Mutating a minibinder against a HEPN domain protein

The target was a HEPN domain-containing protein from Chloroflexota.

Target sequence: MKENARFLLDKAQQAIGAAESLLRDGYRDFSAGRAYYAMFYTAEALLAEKELEFKKHVGVHRAFAEHYIKPRIFDKKYYQWLVATFNSRLVGDYAIRTEFDDDEVQGWIEQAKEFLNKAREFLENDPAGIREQSV

Starting binder: SEIEAAIAGLKKQKEELEEMLRNFKKVAREEAEASGGISEDDEADNRKIVRTYHRNIRRVEKMIAKLEAELQ

The two are predicted to dock like this:
């Protein structure tokens, strides 16, 4: 696993911890944002292992889909989760009243944990071999 | 003004949602073509995401219109 990829997985884990703390303290809008960033850092870590990085969120989303979803290395649900939580974060950023409750945010935190765990397992076991030798 | 800055911020947010939605639709179309189709469950999941994006874009548009009316 490359150094940047490990660093980004650590940031994803920290974002999950922040999301849990914020939700527990009654800040579900900020918690939703942290849940998104946990998934975003996870996607960036997977791309950093390929020495890819991007300035815009949509670039990360597009590259994650191209390099990990299109070749069926990761289940497409992880891409759907990333896209869905990006939407919820933006609505909260501009003081638009949220239409999600604490249970929905908890679900996004659980999804972020699953995605992070899958990415860590992938990068720790055989990232290059799995991609090339999907036997 | 503060109202004008809020309008600009909301317009930027709208553009980001629209760009992400276009990318999502392109990826979904390419995946369906590569797989020879899309399952009913995957299609339903994708439609829900698209509907949620359209709903939030419309909400941002309504906020912009409300703030623009306050400038009169």
């Amino acid at each position: 696993m490359k150094e940047n990829a490990r660093f980004l997985l650590d940031k994803a884990q920290q974002a999950i911890g922040a999301a849990e703390s914020l939700l527990r303290d009654g800040y579900r809008d900020f918690s939703a944002g942290r849940a998104y960033y946990a998934m975003f850092y996870t996607a960036e870590a997977l791309l950093a292992e390929k020495e890819l990085e991007f300035k815009k969120h949509v670039g990360v989303h597009r590259a994650f889909a191209e390099h990990y979803i299109k070749p069926r290395i990761f289940d497409k649900k992880y891409y759907q989760w990333l896209v869905a939580t990006f939407n919820s974060r933006l609505v909260g950023d501009y003081a638009i009243r949220t239409e999600f409750d604490d249970d929905e945010v908890q679900g996004w935190i659980e999804q972020a944990k699953e995605f992070l765990n899958k990415a860590r397992e992938f990068l720790e076991n055989d990232p290059a071999g799995i991609r090339e030798q999907s036997v | 003004s503060e109202i004008e800055a809020a309008i600009a911020g909301l317009k930027k947010q709208k553009e980001e949602l629209e760009e992400m939605l276009r990318n999502f639709k392109k990826v979904a179309r390419e995946e369906a073509e590569a797989s020879g189709g899309i399952s009913e469950d995957d299609e339903a999941d994708n439609r829900k995401i698209v509907r949620t994006y359209h709903r939030n874009i419309r909400r941002v548009e309504k906020m912009i219109a409300k703030l623009e009316a306050e400038l009169q």

All structures and binding effects here were predicted, and none were measured.

1. What V27N with Y53N produced was far weaker predicted binding than the starting design, our first reference. The binder's Val27 had rested on target Ala65 and Tyr79, while its Tyr53 touched Val83, Phe86 and Asn87. The mutant could not be placed reliably, perhaps because both helices lost hydrophobic surface.

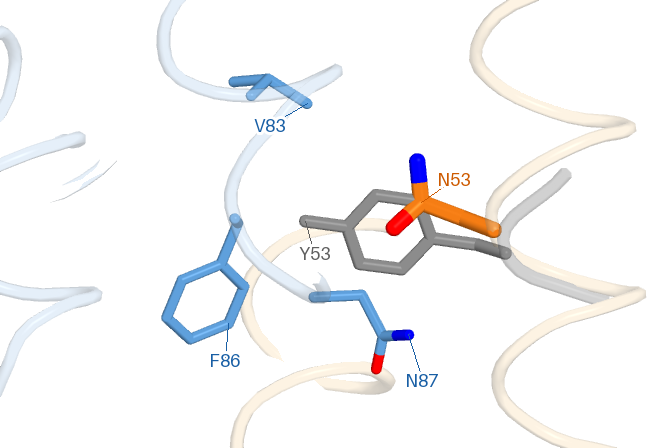
Y53N near target Val83, Phe86 and Asn87, with the old side chain gray, the new one orange and target residues blue. Here and below, any dashes link polar atoms that lie close in one sampled model; only those that persist from model to model count as bonds in the text.

2. Think of N46D as a predicted upgrade to binding. On the binder's second helix, aspartate kept asparagine's hydrogen bond to target Gln80 and added a salt bridge to Lys76. That charge pair apparently outweighed the loss of binder Asp42's bridge to the same lysine and Ser35's hydrogen bond to target Arg72. This mutant became the reference.

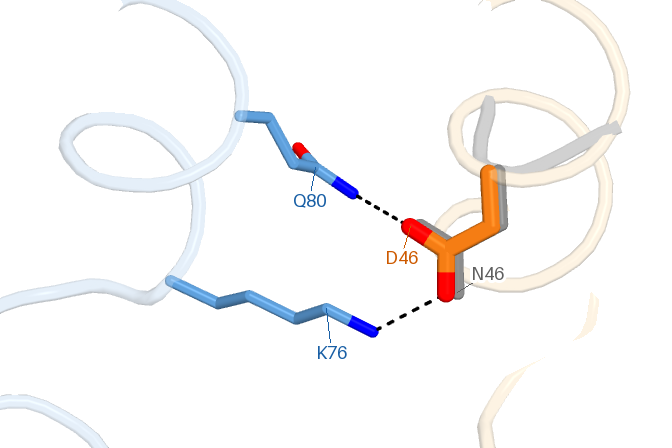
N46D with target Lys76 and Gln80.

3. For E16Y with N23F, the model expected binding to fall sharply. On the binder's first helix, Glu16 had grazed target Phe86 and Leu90, and Asn23 had touched target Val58 and hydrogen-bonded to Tyr79. No dependable complex emerged. The rings may have been too bulky, though neither was tested alone.

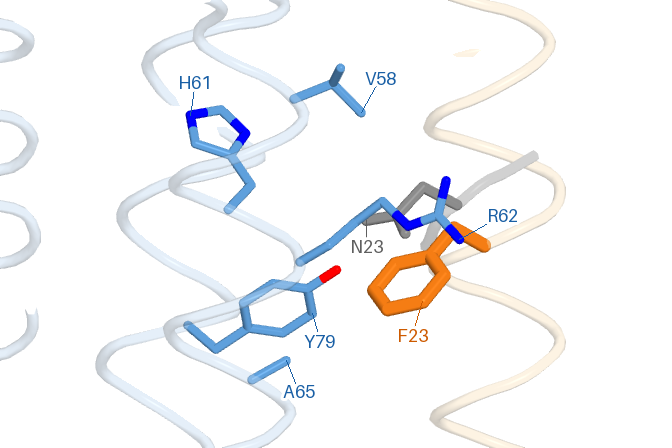
N23F among target Val58, His61, Arg62, Ala65 and Tyr79.

4. The A5R and I49V mutant was predicted to bind much less strongly. Binder position 5 had no lasting target contact either way. Binder Ile49 had leaned on target Gln80, whereas the shorter valine only brushed Val83 and Ala84. Lost reach is plausible, but these small changes hardly explain so large a drop.

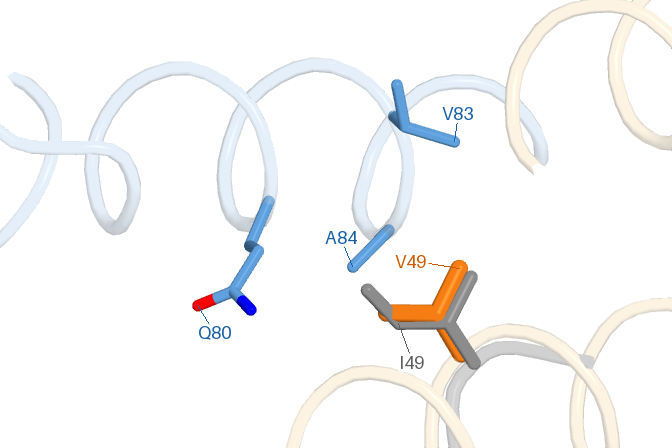
I49V beside target Gln80, Val83 and Ala84.

5. Modelled with the target, the M20V mutant seemed about equal as a binder. The binder's Met20 had nestled among target His57, Val58, His61 and Phe86, and valine retained all but His57. A smaller hydrophobic group apparently sufficed, though the reference kept methionine.

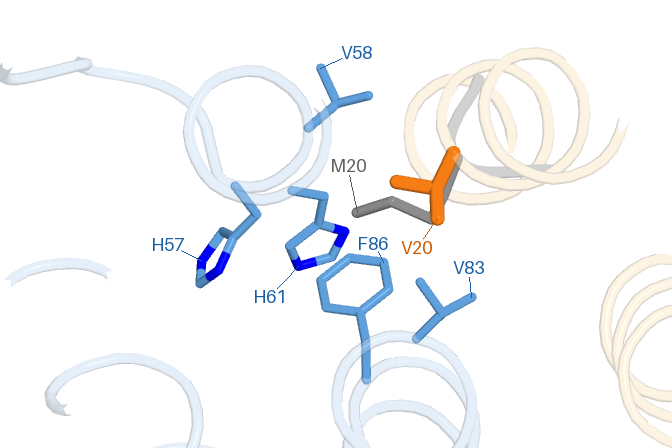
M20V with target His57, Val58, His61, Val83 and Phe86.

6. What D46W produced was weaker predicted binding. The binder's Asp46 had held target Lys76 by a salt bridge and Gln80 by a hydrogen bond, while tryptophan found no stable partner. This polar patch seemed to reward complementary charge over bulk.

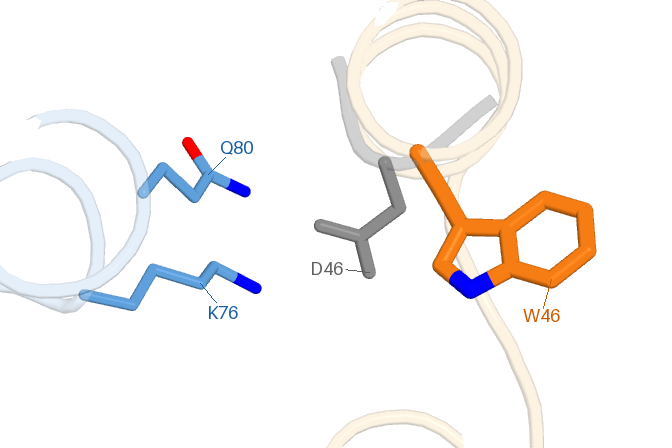
D46W near target Lys76 and Gln80.

7. E19W amounted to a major downgrade in modelled binding. The binder's Glu19 had lain against target Val58 and formed a salt bridge with Lys56. Tryptophan cannot supply that charge and needs more room, either of which might explain why the mutant found no convincing position on the target.

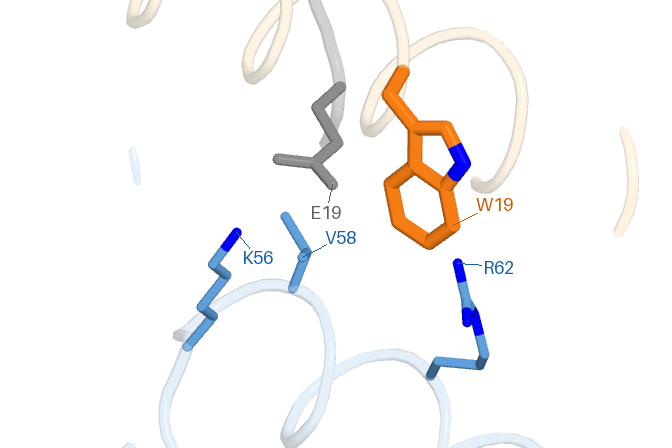
E19W beside target Lys56, Val58 and Arg62.

8. For I7F, L10Y and Y53F together, the model expected binding to hold. Binder position 7 stayed out of steady contact, and Tyr10 kept leucine's contact with target Tyr94 while adding Ile96. Binder Phe53 lost tyrosine's hydrogen bond to the target's Val83 backbone but covered Val83, Phe86 and Asn87, suggesting that the ring mattered more than the hydroxyl. The reference did not change.

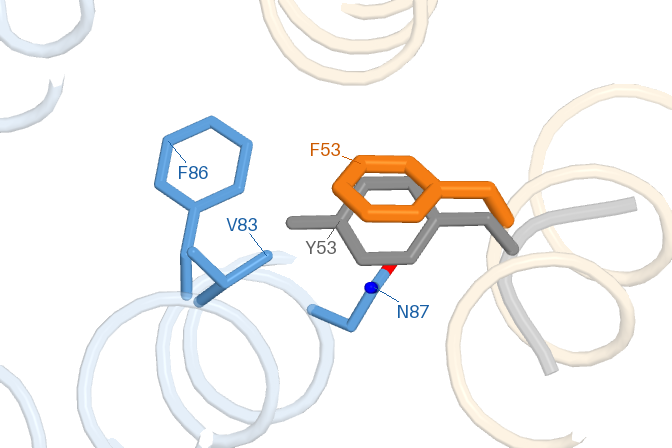
Y53F against target Val83, Phe86 and Asn87.

9. The A6T and M20R mutant was expected to bind far less strongly. Binder Ala6 had made no consistent contact, but Met20 had occupied the site lined by target His57, Val58, His61 and Phe86. No credible complex formed, plausibly because burying arginine's charge there was costly.

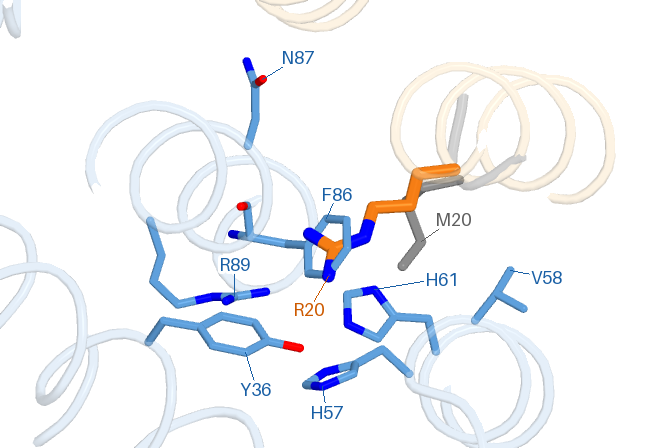
M20R laid onto the reference's pose, with target residues including His57, Val58, His61, Phe86 and Arg89.

10. Modelled with the target, M20Y looked like a far weaker binder. Methionine's fit against target His57, Val58, His61 and Phe86 gave way to an uncertain placement of the whole binder. Since valine had been tolerated, the site seemed to suit aliphatic groups better than a large, rigid ring with a polar tip.

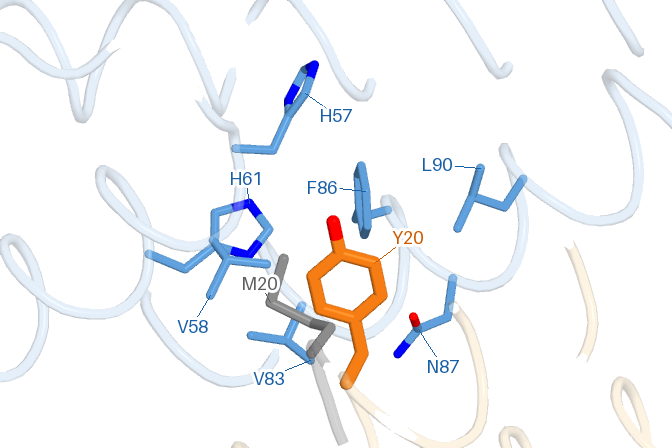
M20Y amid target residues including His57, Val58, His61 and Phe86.

11. What F24N, T52S and Y53A produced was much weaker computed binding. Binder Phe24 had pressed against target Tyr79 and Val83, and asparagine kept Val83 but met Tyr79 through a hydrogen bond. Binder Ser52 and Ala53 only skimmed target Asn87, losing their predecessors' hydrogen bonds. Removing two aromatic rings likely hollowed out the interface, although the blame cannot be divided.

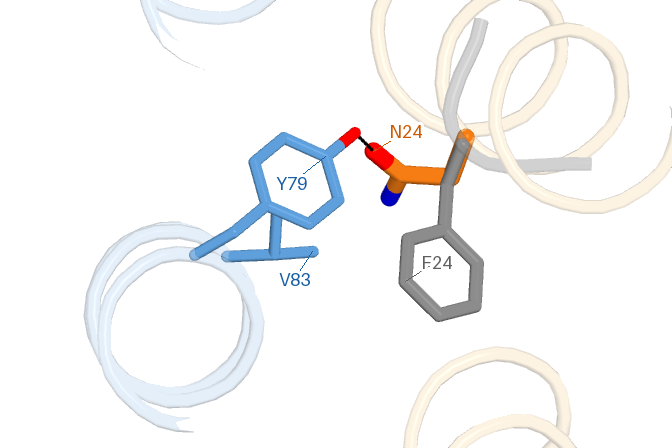
F24N next to target Tyr79 and Val83.

12. Think of L10F with Y53V as a steep predicted downgrade. Binder position 10 switched from target Tyr94 to Ile96. Binder Val53 still reached target Asn87, but lost tyrosine's packing and hydrogen bond with Val83. This again suggested a need for a ring at position 53, without isolating it.

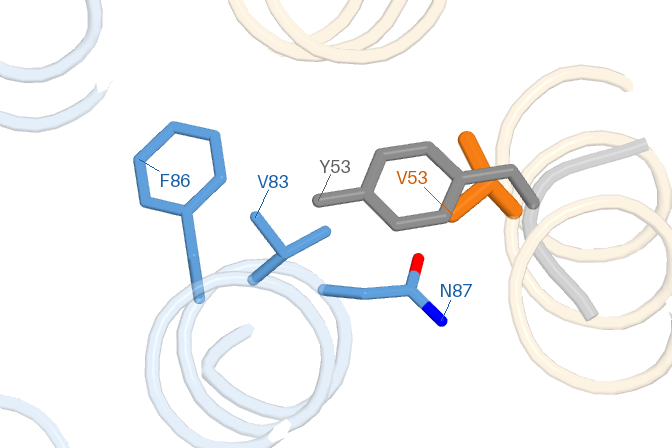
Y53V with target Val83, Phe86 and Asn87.

13. For D45N, I49T and R59Y, the model expected binding to fall a long way. On the binder's second helix, position 45 still only grazed target Gln80, and Thr49 lost isoleucine's packing there. Binder Tyr59 touched target Ile96, giving up arginine's contact with Glu99 and hydrogen bond to the Arg97 backbone. The binder's Asp46 also lost its salt bridge, so the damage may have been cumulative.

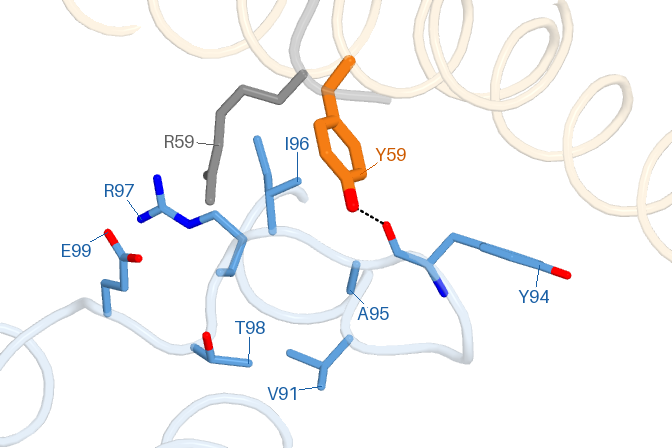
R59Y near target residues including Ile96, Arg97 and Glu99.

14. The L10D mutant was predicted to bind less strongly. Early in the binder's first helix, Leu10 had rested on target Tyr94, whereas aspartate made no lasting contact. A short, charged side chain probably preferred water to that aromatic surface.

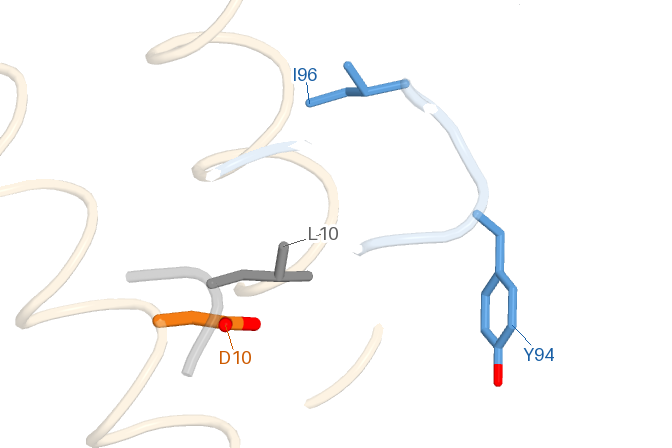
L10D beside target Tyr94 and Ile96.

15. Modelled with the target, the N23L and V60A mutant seemed a stronger binder. Binder Leu23 gave up asparagine's hydrogen bond to target Tyr79 but extended its packing from Val58 to His61 and Arg62. Binder Ala60 settled against target Ile96, which valine had scarcely reached. Either closer hydrophobic fit could have helped, and both mutations joined N46D in the reference.

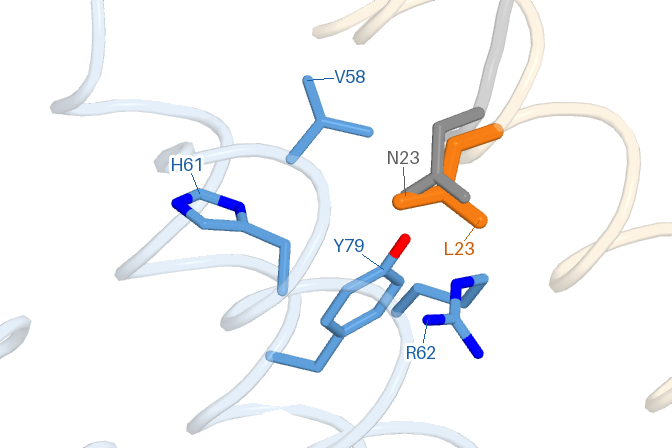
N23L among target Val58, His61, Arg62 and Tyr79.

16. What E16N with L17G produced was weaker predicted binding. Binder Asn16 lost glutamate's salt bridge to target Arg89 and most of its contact with Phe86. Binder Leu17 had covered target Phe86 and Asn87, but glycine merely brushed Leu90. Besides removing packing, glycine may have loosened the first helix.

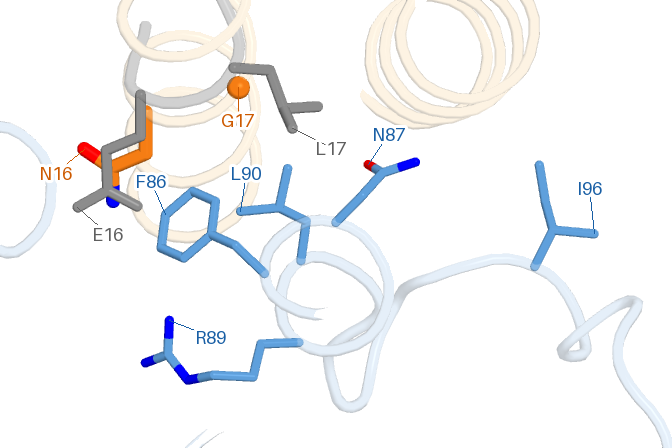
L17G and E16N with target Phe86, Asn87, Arg89, Leu90 and Ile96.

17. Think of Q13A, E31Q and D45E as an upgrade to modelled binding. Binder Ala13 sat against target Leu90 and Tyr94, without glutamine's hydrogen bonds to the Tyr94 and Ile96 backbone. Binder Gln31 lost the salt bridge to target Arg72, while the longer Glu45 lay against target Gln80, which aspartate had only grazed. Better packing perhaps outweighed the lost polar bonds, and all three mutations entered the reference.

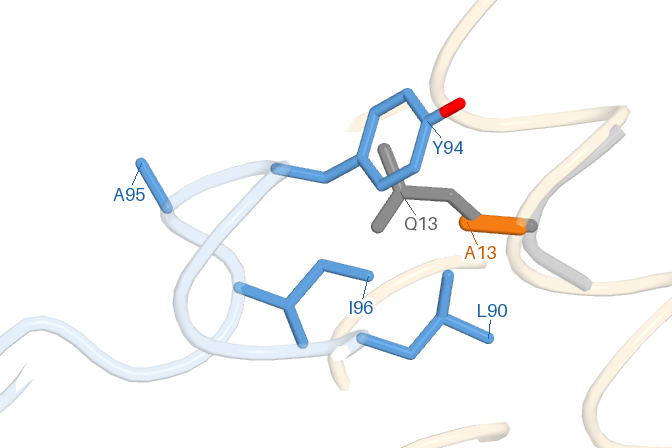
Q13A beside target Leu90, Tyr94, Ala95 and Ile96.

18. For A13E, E45A and M63L, the model expected binding to fall. Binder position 13 lost its packing with target Leu90 and Tyr94, position 45 with Gln80, and position 63 with Ile96. Each replacement made only glancing contact. Placing a charge by the hydrophobic patch may have hurt, but so might either of the other mutations.

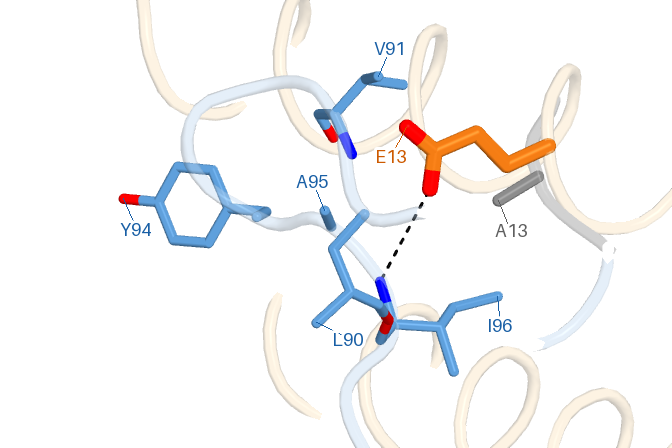
A13E near target Leu90, Val91, Tyr94, Ala95 and Ile96.

19. The E19P, F24L and A28P mutant was expected to bind much less strongly. Binder Pro19 kept little of glutamate's contact with target Val58, and Leu24 hardly reached target Tyr79 and Val83, where phenylalanine had rested. Binder position 28 remained at the fringe of target Lys76. Proline interrupts helical hydrogen bonding, so two of them plausibly distorted the first helix.

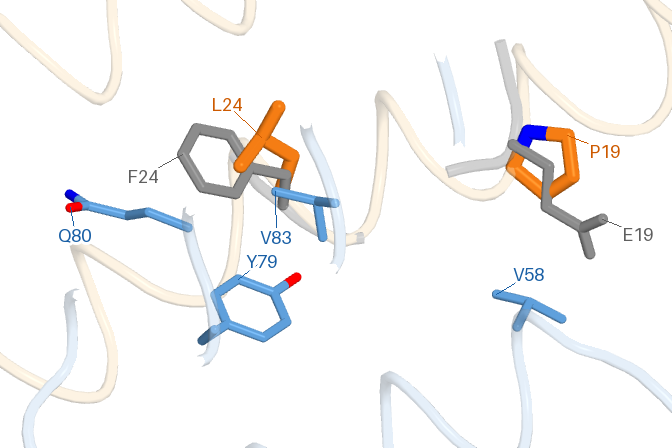
F24L and E19P with target Val58, Tyr79, Gln80 and Val83.

The best design was mutant 17, carrying Q13A, N23L, E31Q, D45E, N46D and V60A. It was predicted to bind far better than the starting design, with a confidently modelled interface.

Final binder: SEIEAAIAGLKKAKEELEEMLRLFKKVAREQAEASGGISEDDEAEDRKIVRTYHRNIRRAEKMIAKLEAELQ

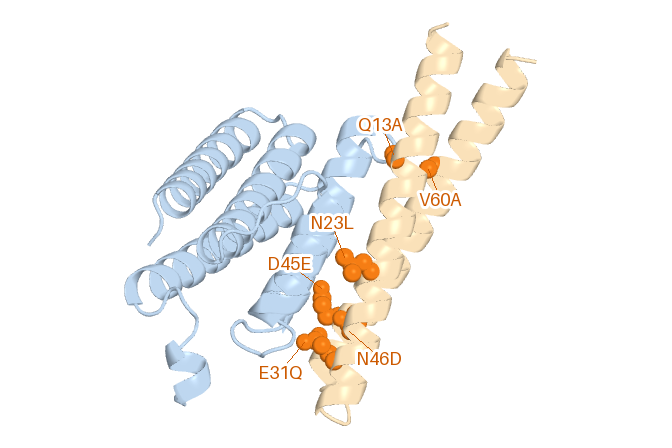
The final complex, with the target pale blue, the binder pale orange and side chains that differ from the start as orange spheres.

Against this target, the predictions favored a hydrophobic stripe along the binder's first helix. That meant methionine or valine at 20 and leucine at 23 against target Val58 and His61, with binder Phe24 and Val27 around target Tyr79. Binder Leu10, a small Ala13 and Leu17 covered the target's Leu90, Tyr94 and Ile96 patch.

On the second helix, they favored aspartate at 46 for target Lys76 and Gln80, the only gain traced to a single mutation. Combined mutations pointed to an aromatic ring at 53 over target Val83 and Asn87, and to glutamate at 45 and isoleucine at 49 reaching target Gln80. Binder Arg59, Ala60 and Met63 gathered around target Ile96.

The predictions argued against tyrosine or arginine at binder position 20, tryptophan at 19 or 46, and aspartate at 10. With less certainty about individual causes, they also discouraged shrinking positions 24, 49 or 53 to smaller non-aromatic residues, and putting glycine or proline in the first helix.